# A helical minibinder on the surface of a TlpA reductase

The binder covers two kinds of surface on its target, a TlpA family protein disulfide reductase from Gammaproteobacteria. One is a hydrophobic helix at the target's N-terminus. The other is a more polar patch, where a short helix and neighboring loops expose acidic side chains and backbone groups. The binder, 79 residues long, meets them with two helices.

Target sequence: MKLLILIVFMAFWLTGCTQPGDELPGAGQWRVINYWAIWCAPCREEIPELNALDDRTELMVFAVNYDGQNGEALQAQAAEMGITFTLLEQDPGATLGVERPRVLPTTLLVNPQGAVTDTLVGPQTLESLLTVWRGRSER

Starting binder sequence: SLKEITLKILYIFLYIQIKELISLLKMLYYARKRIKMAGKGRAGRRLKEKEKKLIKRIKIQTIKVTIHIILIIFVINTD

Folding the sequences together gives this model.
Amino acid sequence: MKLLILIVFMAFWLTGCTQPGDELPGAGQWRVINYWAIWCAPCREEIPELNALDDRTELMVFAVNYDGQNGEALQAQAAEMGITFTLLEQDPGATLGVERPRVLPTTLLVNPQGAVTDTLVGPQTLESLLTVWRGRSER
Amino acid sequence: SLKEITLKILYIFLYIQIKELISLLKMLYYARKRIKMAGKGRAGRRLKEKEKKLIKRIKIQTIKVTIHIILIIFVINTD
């Protein structure tokens, strides 16, 4: 009797997975937060520019899926879109004190202290993002 | 019987754990595609670190599946 109850309790405990926590990495660095979705054609067009920004500069670029995808669906959609920068499974907007964007793509510039300094609506280029960043980081 | 109810519950738990393992394996497949796209630069190194964490999750989930199977076998062999 009690042994079977303990077995079920133990199996129940093992079934309860902890979800991975997702704090915004890169404190102490400038960061770029990009909101995207698989259905967003302008997002698809800008992603190579964001890949280049992430790979070639000191800026860290993060992807936030607007539809709230996670797990395998997120990985599959990100691969389909050609995203090579870091995927966030949770929208950091609440932590950053910003509302969910109404238009895609939307790109946030976040300073080393964690404050959003710019919200850029519409597709961006490597040059447009560097211009905004240089204006903020030199001040 | 209590045994039968216990086994049904354990089979449900096993099913959930196996689905999670399959999902993690699919995530690994797509993560490796993105690593190939990124190449050897900074982005590629970051993605490889994420891959290491994902592999660790897969190992842990494999252990969870194994434990559930062992529990089911134990209950089957209990009077």
């Amino acid at each position: 009797m009690k042994l079977l109850i303990l077995i079920v309790f133990m199996a129940f405990w093992l079934t309860g997975c902890t979800q991975p926590g997702d704090e915004l990495p890169g404190a102490g660095q400038w960061r770029v937060i990009n909101y995207w979705a698989i259905w967003c054609a302008p997002c698809r067009e800008e992603i190579p520019e964001l890949n280049a920004l992430d790979d070639r500069t000191e800026l860290m670029v993060f992807a936030v899926n607007y539809d709230g995808q996670n797990g395998e669906a997120l990985q599959a959609q990100a691969a389909e879109m050609g995203i090579t920068f870091t995927l966030l499974e949770q929208d950091p907007g609440a932590t950053l004190g910003v509302e969910r964007p109404r238009v895609l793509p939307t790109t946030l510039l976040v300073n080393p202290q964690g404050a959003v300094t710019d919200t850029l609506v519409g597709p961006q280029t490597l040059e447009s993002l560097l211009t905004v960043w240089r204006g903020r980081s030199e001040r | 019987s209590l045994k039968e109810i216990t086994l049904k519950i354990l089979y449900i738990f096993l099913y959930i754990q196996i689905k999670e393992l399959i999902s993690l394996l699919k995530m690994l497949y797509y993560a490796r595609k993105r690593i190939k796209m990124a190449g050897k630069g900074r982005a590629g190194r970051r993605l490889k670190e994420k891959e290491k964490k994902l592999i660790k999750r897969i190992k842990i989930q494999t252990i969870k599946v194994t434990i559930h199977i062992i529990l089911i076998i134990f209950v089957i062999n209990t009077d």

All structures and binding effects described here are computed predictions, not experimental results. Each variant is made from the best design so far and compared with it. Swaps are always in the binder, and target residues are identified as such.

## The hydrophobic helix and the loops

The first variant combines L10->M and L47->R. Binder L10 rests against target I7, and L47 against target T84. Predicted binding is greatly reduced, and both swaps are dropped. No reliable complex emerges. Arginine may be too long or too charged for the site beside T84, but the two effects cannot be separated.

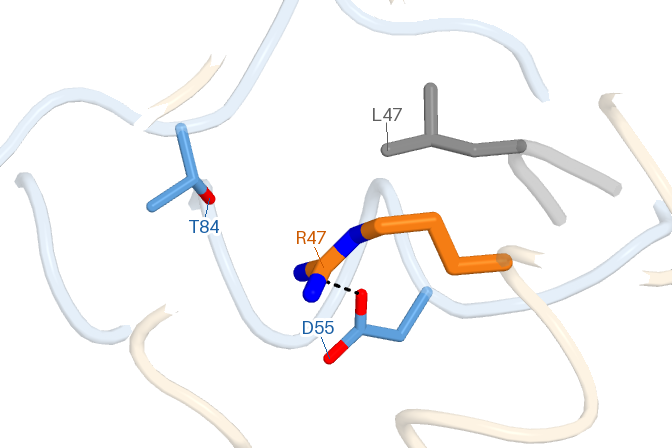
L47->R near target D55 and T84, with the old side chain gray, the new one orange and target residues blue. The close-ups each come from a single predicted structure, whose polar contacts are dashed; the discussion ignores those that don't recur across predictions.

F13->M and A43->S come next, together. F13 lies against target A11 and F12, while the backbone of A43 hydrogen-bonds to target D55. This variant is far superior by the score and becomes the best design so far. M13 keeps the same partners. S43 retains the backbone bond, packs against target D55, and adds hydrogen bonds to target D54 and the D55 backbone. Binder R42 and R46 also gain contacts, while L10 loosens from target I7. A small hydroxyl plausibly suits this acidic spot, though neither swap can be credited alone.

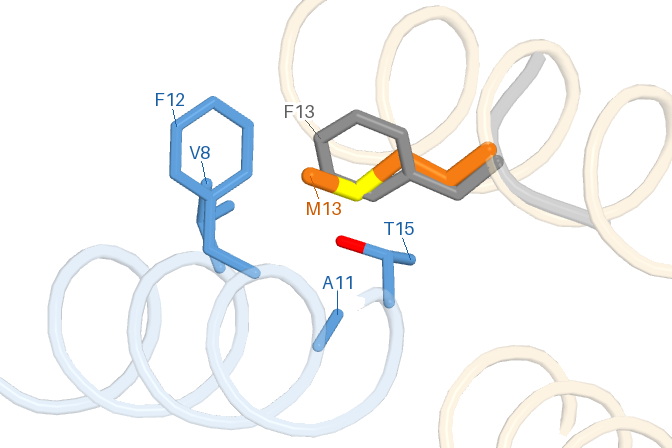
F13->M with target V8, A11, F12 and T15.

H68->Q replaces a histidine that touches target A11 and L14 and hydrogen-bonds to the A11 backbone. Predicted binding is essentially unchanged, and histidine stays. Glutamine only grazes the two residues, suggesting that the lost bond contributes little.

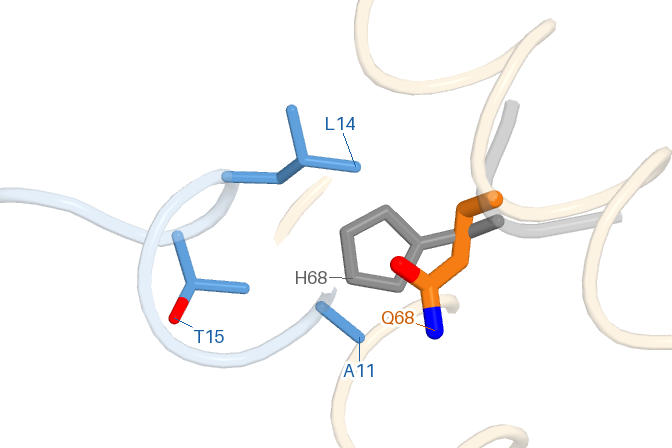
H68->Q beside target A11, L14 and T15.

## The short helix and the flanking contacts

Y30->Q removes an aromatic ring lying across target Q75 and A76. By the score, the variant is far inferior. The binder shifts: Q30 meets target L87 and bonds to its backbone, while binder K26 and M27 lose target E72 and G71, respectively. New contacts with target E23, P25 and G26 do not compensate. The broad ring probably helps seat the binder on the short helix.

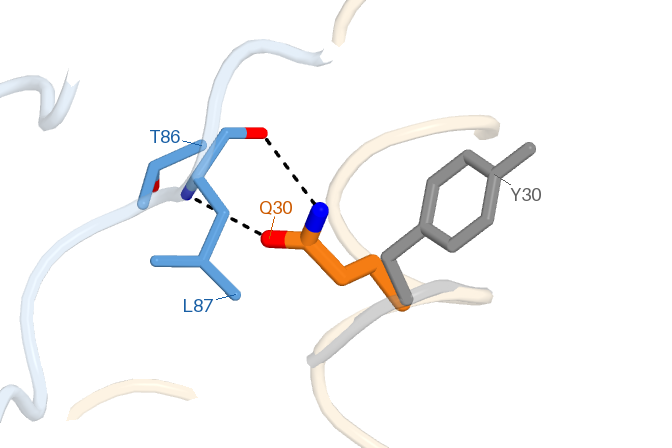
Y30->Q near target T86 and L87, with the old binder laid onto the new pose.

Another variant pairs R42->K with F74->S. R42 packs against target D55, bonds to it through its own backbone, and also bonds to the backbone of target T57. F74 covers target L3 and I7. Predicted binding is sharply reduced, and the model finds no dependable placement. Lysine offers fewer hydrogen-bond donors than arginine, and serine gives up a large nonpolar surface, so either swap could be responsible.

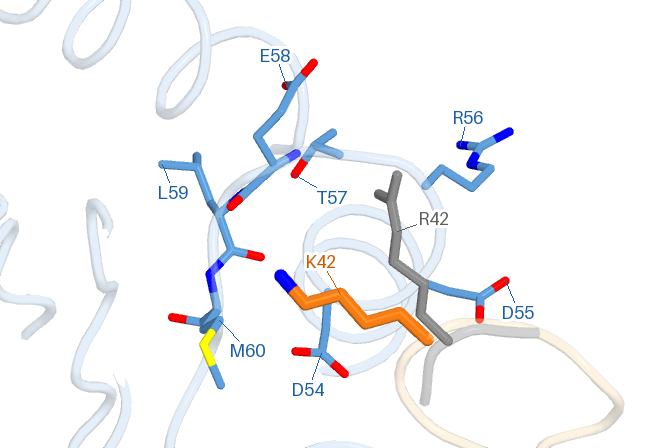
R42->K beside target D54 through M60, with the variant laid onto the earlier pose.

L47->I rearranges the side chain that rests on target T84. The result is inferior by the score. Isoleucine still touches T84, but binder R34 loses its hydrogen bond to target Q75. Branching close to the backbone may slightly alter how the helices sit.

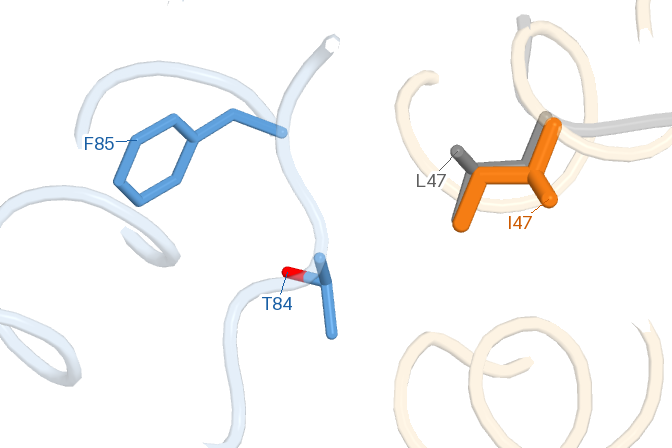
L47->I with target T84 and F85.

L10->M is then combined with R34->H. L10 now only brushes target I7 and A11. R34 packs against target A78, A79 and L87, and hydrogen-bonds to target Q75 and the backbones of I83 and F85. Predicted binding is greatly reduced, with no trustworthy pose. Histidine probably lacks the reach to reproduce that network, but the accompanying methionine prevents a firm attribution.

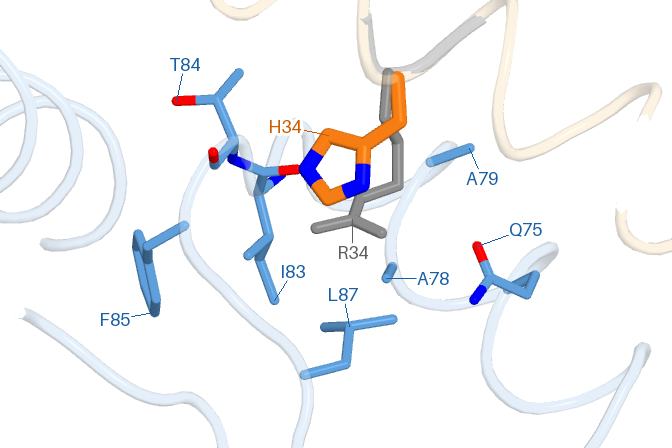
R34->H among target Q75, A78, A79, I83, T84, F85 and L87, with the variant laid onto the earlier pose.

## Nonpolar faces and salt bridges

I67->Y alters a residue that packs against target L14. The variant is far inferior by the score and yields no convincing complex. Tyrosine's bulk may crowd the target helix or disturb the binder's own packing.

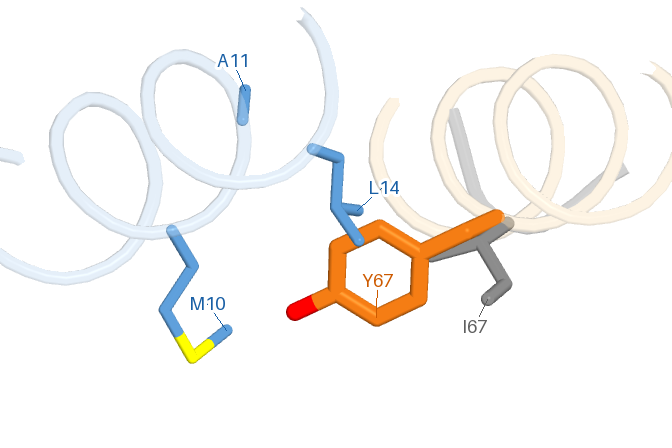
I67->Y near target M10, A11 and L14, with the variant laid onto the earlier pose.

K26->R exchanges the lysine that lies against target E72 and forms a salt bridge with it. Predicted binding stays about level, so lysine is retained. Arginine makes both contacts, suggesting that either long, positive side chain serves.

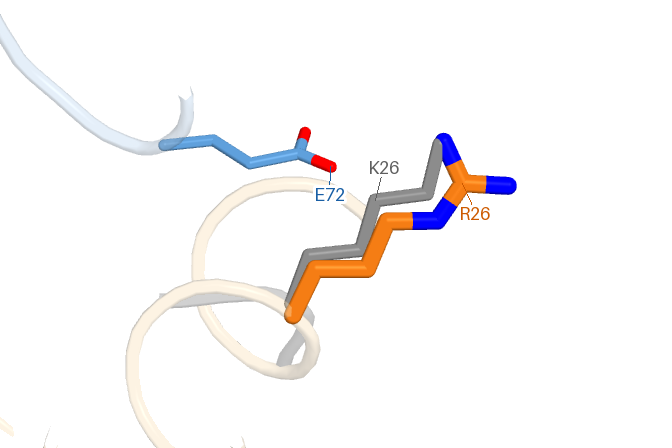
K26->R opposite target E72.

L10->R changes the leucine in light contact with target I7 and A11. Predicted binding is heavily reduced, and the binder has no well-defined position. A charge probably fits poorly against this hydrophobic helix, even where leucine makes little contact. The methionine variants, each carrying a second swap, leave the tolerance for other nonpolar residues unsettled.

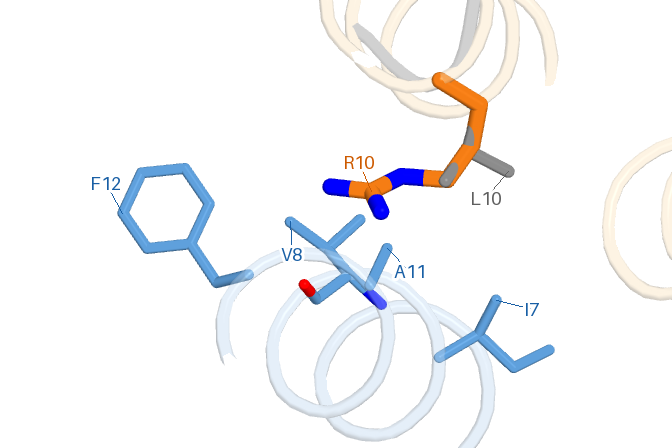
L10->R near target I7, V8, A11 and F12, with the variant laid onto the earlier pose.

K50->Q replaces a lysine that forms a salt bridge with target D22. Predicted binding is improved, and this becomes the best design so far, carrying M13, S43 and Q50. Glutamine hydrogen-bonds to target T86, while binder R46 releases target M60 and binder K64 releases target L14. A neutral amide may fit better because it engages the loop that binder R34 and L47 already hold. A salt bridge is not automatically the more valuable contact.

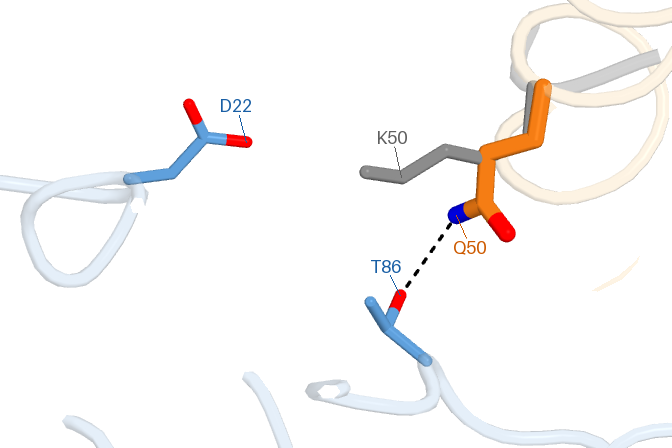
K50->Q with target D22 and T86.

## The rim of the interface

K40->E reverses a charge in the binder's connecting loop, where lysine has no lasting target partner. The variant is comparable by the score and is not kept. Glutamate also finds no partner, which probably explains the tolerance.

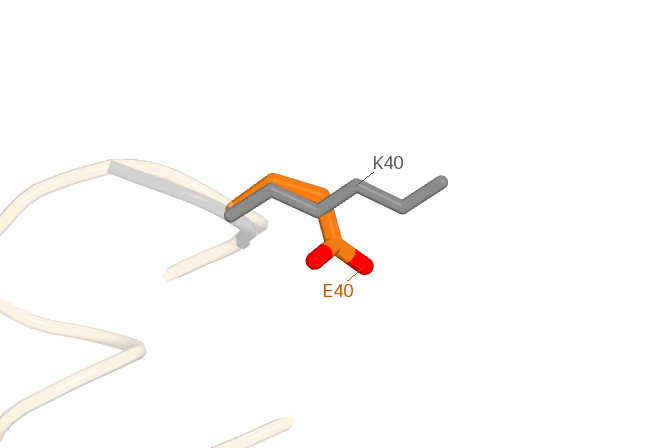
K40->E, with no target residue close enough to draw.

T66->I changes a residue of the binder's second helix that also lacks steady target contact. Predicted binding is about the same, and threonine remains. Isoleucine makes no persistent contact either, so its extra nonpolar surface appears to go unused.

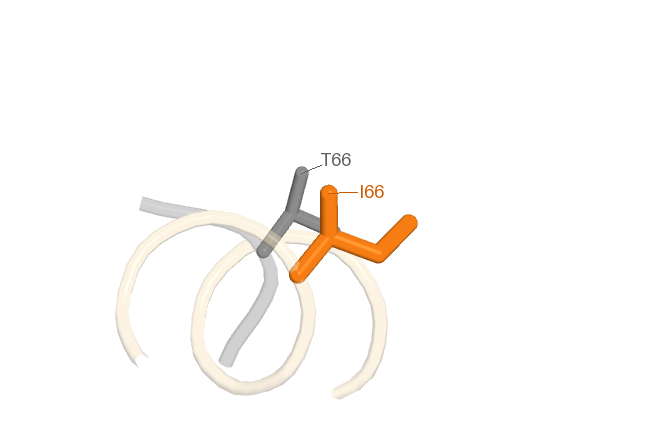
T66->I, with no target residue near enough to be shown.

Q17->E introduces a charge where glutamine leans on target W13. This leaves predicted binding effectively unchanged, and the swap is set aside. Glutamate keeps the packing and adds a hydrogen bond to W13, whose benefit may be offset by the cost of shedding water from a carboxylate.

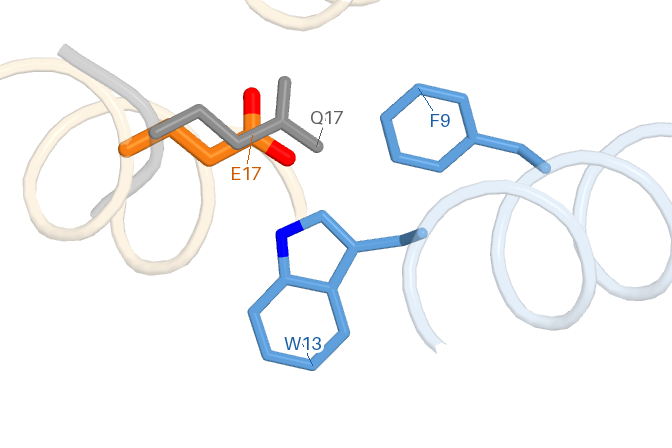
Q17->E beside target F9 and W13.

## The threonine loop, the hydrophobic helix and the aspartate pair

A38->L enlarges the methyl group that sits against target T84. The variant proves far inferior by the score. Leucine still touches T84, but the neighbors rearrange. Binder R42 trades its hydrogen bonds at target D55 and T57 for a D55 salt bridge and a bond to T84, and binder S43 loses its bond to target D54. The larger side chain probably pushes this closely fitted region out of alignment.

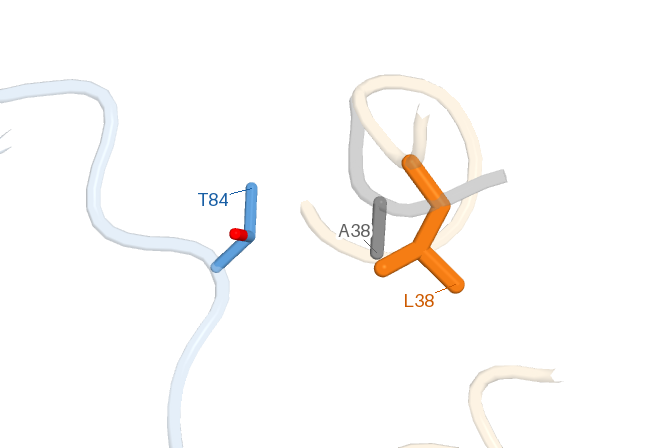
A38->L against target T84.

K64->T shortens a side chain that only skims target F12 and G16. Predicted binding is virtually unchanged, and lysine is kept. Threonine packs against target L14, apparently too peripheral a contact to matter.

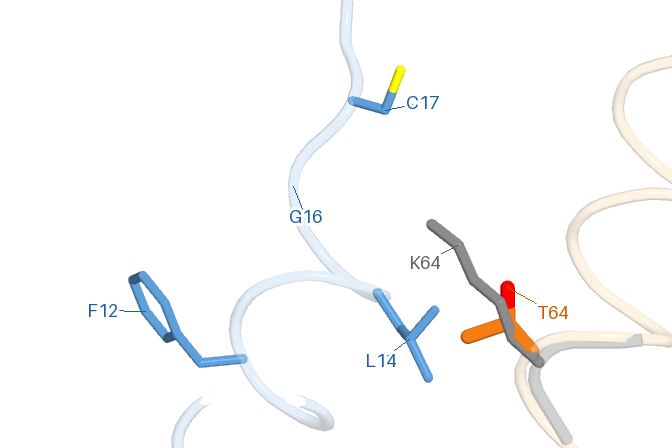
K64->T near target F12, L14, G16 and C17.

I67->L modifies a residue that now makes only glancing contact with target F9 and F12. The two designs are about equal by the score, so isoleucine stays. Leucine has no steady partner, although binder H68 gains contact with target W13. Taken with the tyrosine result, this suggests that size matters more here than any particular contact.

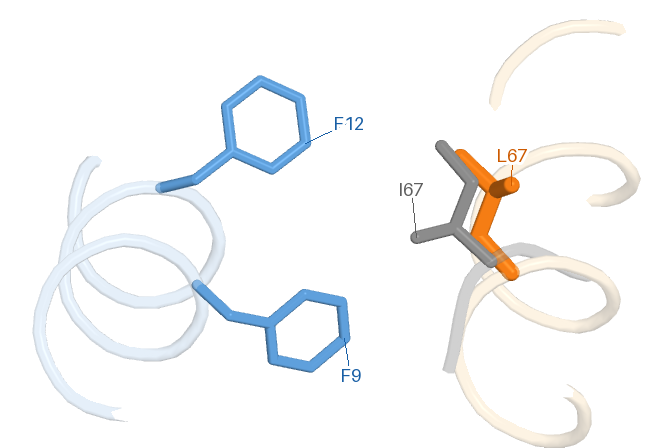
I67->L with target F9 and F12.

S43->Q lengthens the residue that hydrogen-bonds to target D54 and D55 and nestles against D55. Predicted binding is greatly reduced. Glutamine still bonds to D54 and adds bonds to target T84 and the backbones of N51 and T84. However, the backbone bonds from binder positions 42 and 43 to target D55 disappear, as does the bond from binder R46 to the D54 backbone. The longer side chain probably displaces the start of the binder's second helix.

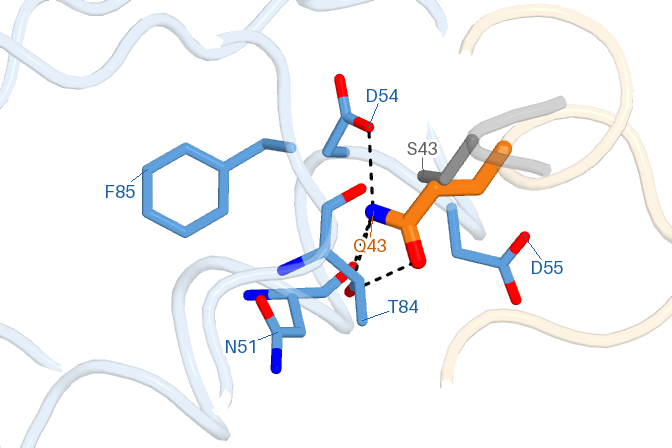
S43->Q among target N51, D54, D55, T84 and F85.

## The assembled interface

The best design overall carries F13->M, A43->S and K50->Q. It is far superior to the start by the score, and its interface is predicted with confidence.

Final binder sequence: SLKEITLKILYIMLYIQIKELISLLKMLYYARKRIKMAGKGRSGRRLKEQEKKLIKRIKIQTIKVTIHIILIIFVINTD

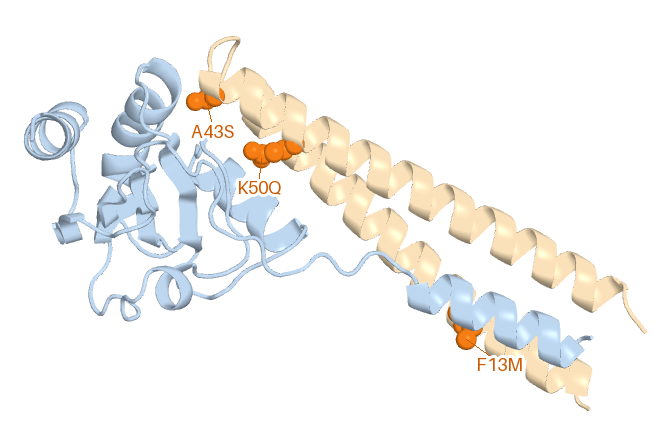
The final complex, with the target pale blue, the binder pale orange and the side chains that differ from the start as orange spheres.

## What the target wants from a binder

The predictions favor a close fit to the polar patch. Along the target's short helix, this means a positive side chain at binder position 26 for target E72 and a broad ring at 30 over target Q75 and A76. Arginine at 34 reaches the target backbone at I83 and F85, though it was never changed alone. Around target T84 and T86, the preferred binder residues are a small alanine at 38, leucine at 47 and a neutral glutamine at 50. The target's D54 and D55 are served by a small serine at binder position 43, flanked by R42 and R46.

The hydrophobic target helix appears to want nonpolar partners of suitable size. Binder L10, M13 and L71 finish against target F9, and F74 against target I5, but the pairings shift between designs and are less certain. Binder positions 17, 40, 64, 66 and 68 tolerate the swaps tried.

The predictions argue against extra bulk at binder positions 38, 43 and 67, arginine at 10, isoleucine at 47 and loss of the ring at 30. They favor keeping the backbone hydrogen bonds at the target's aspartate pair over adding contacts that displace them.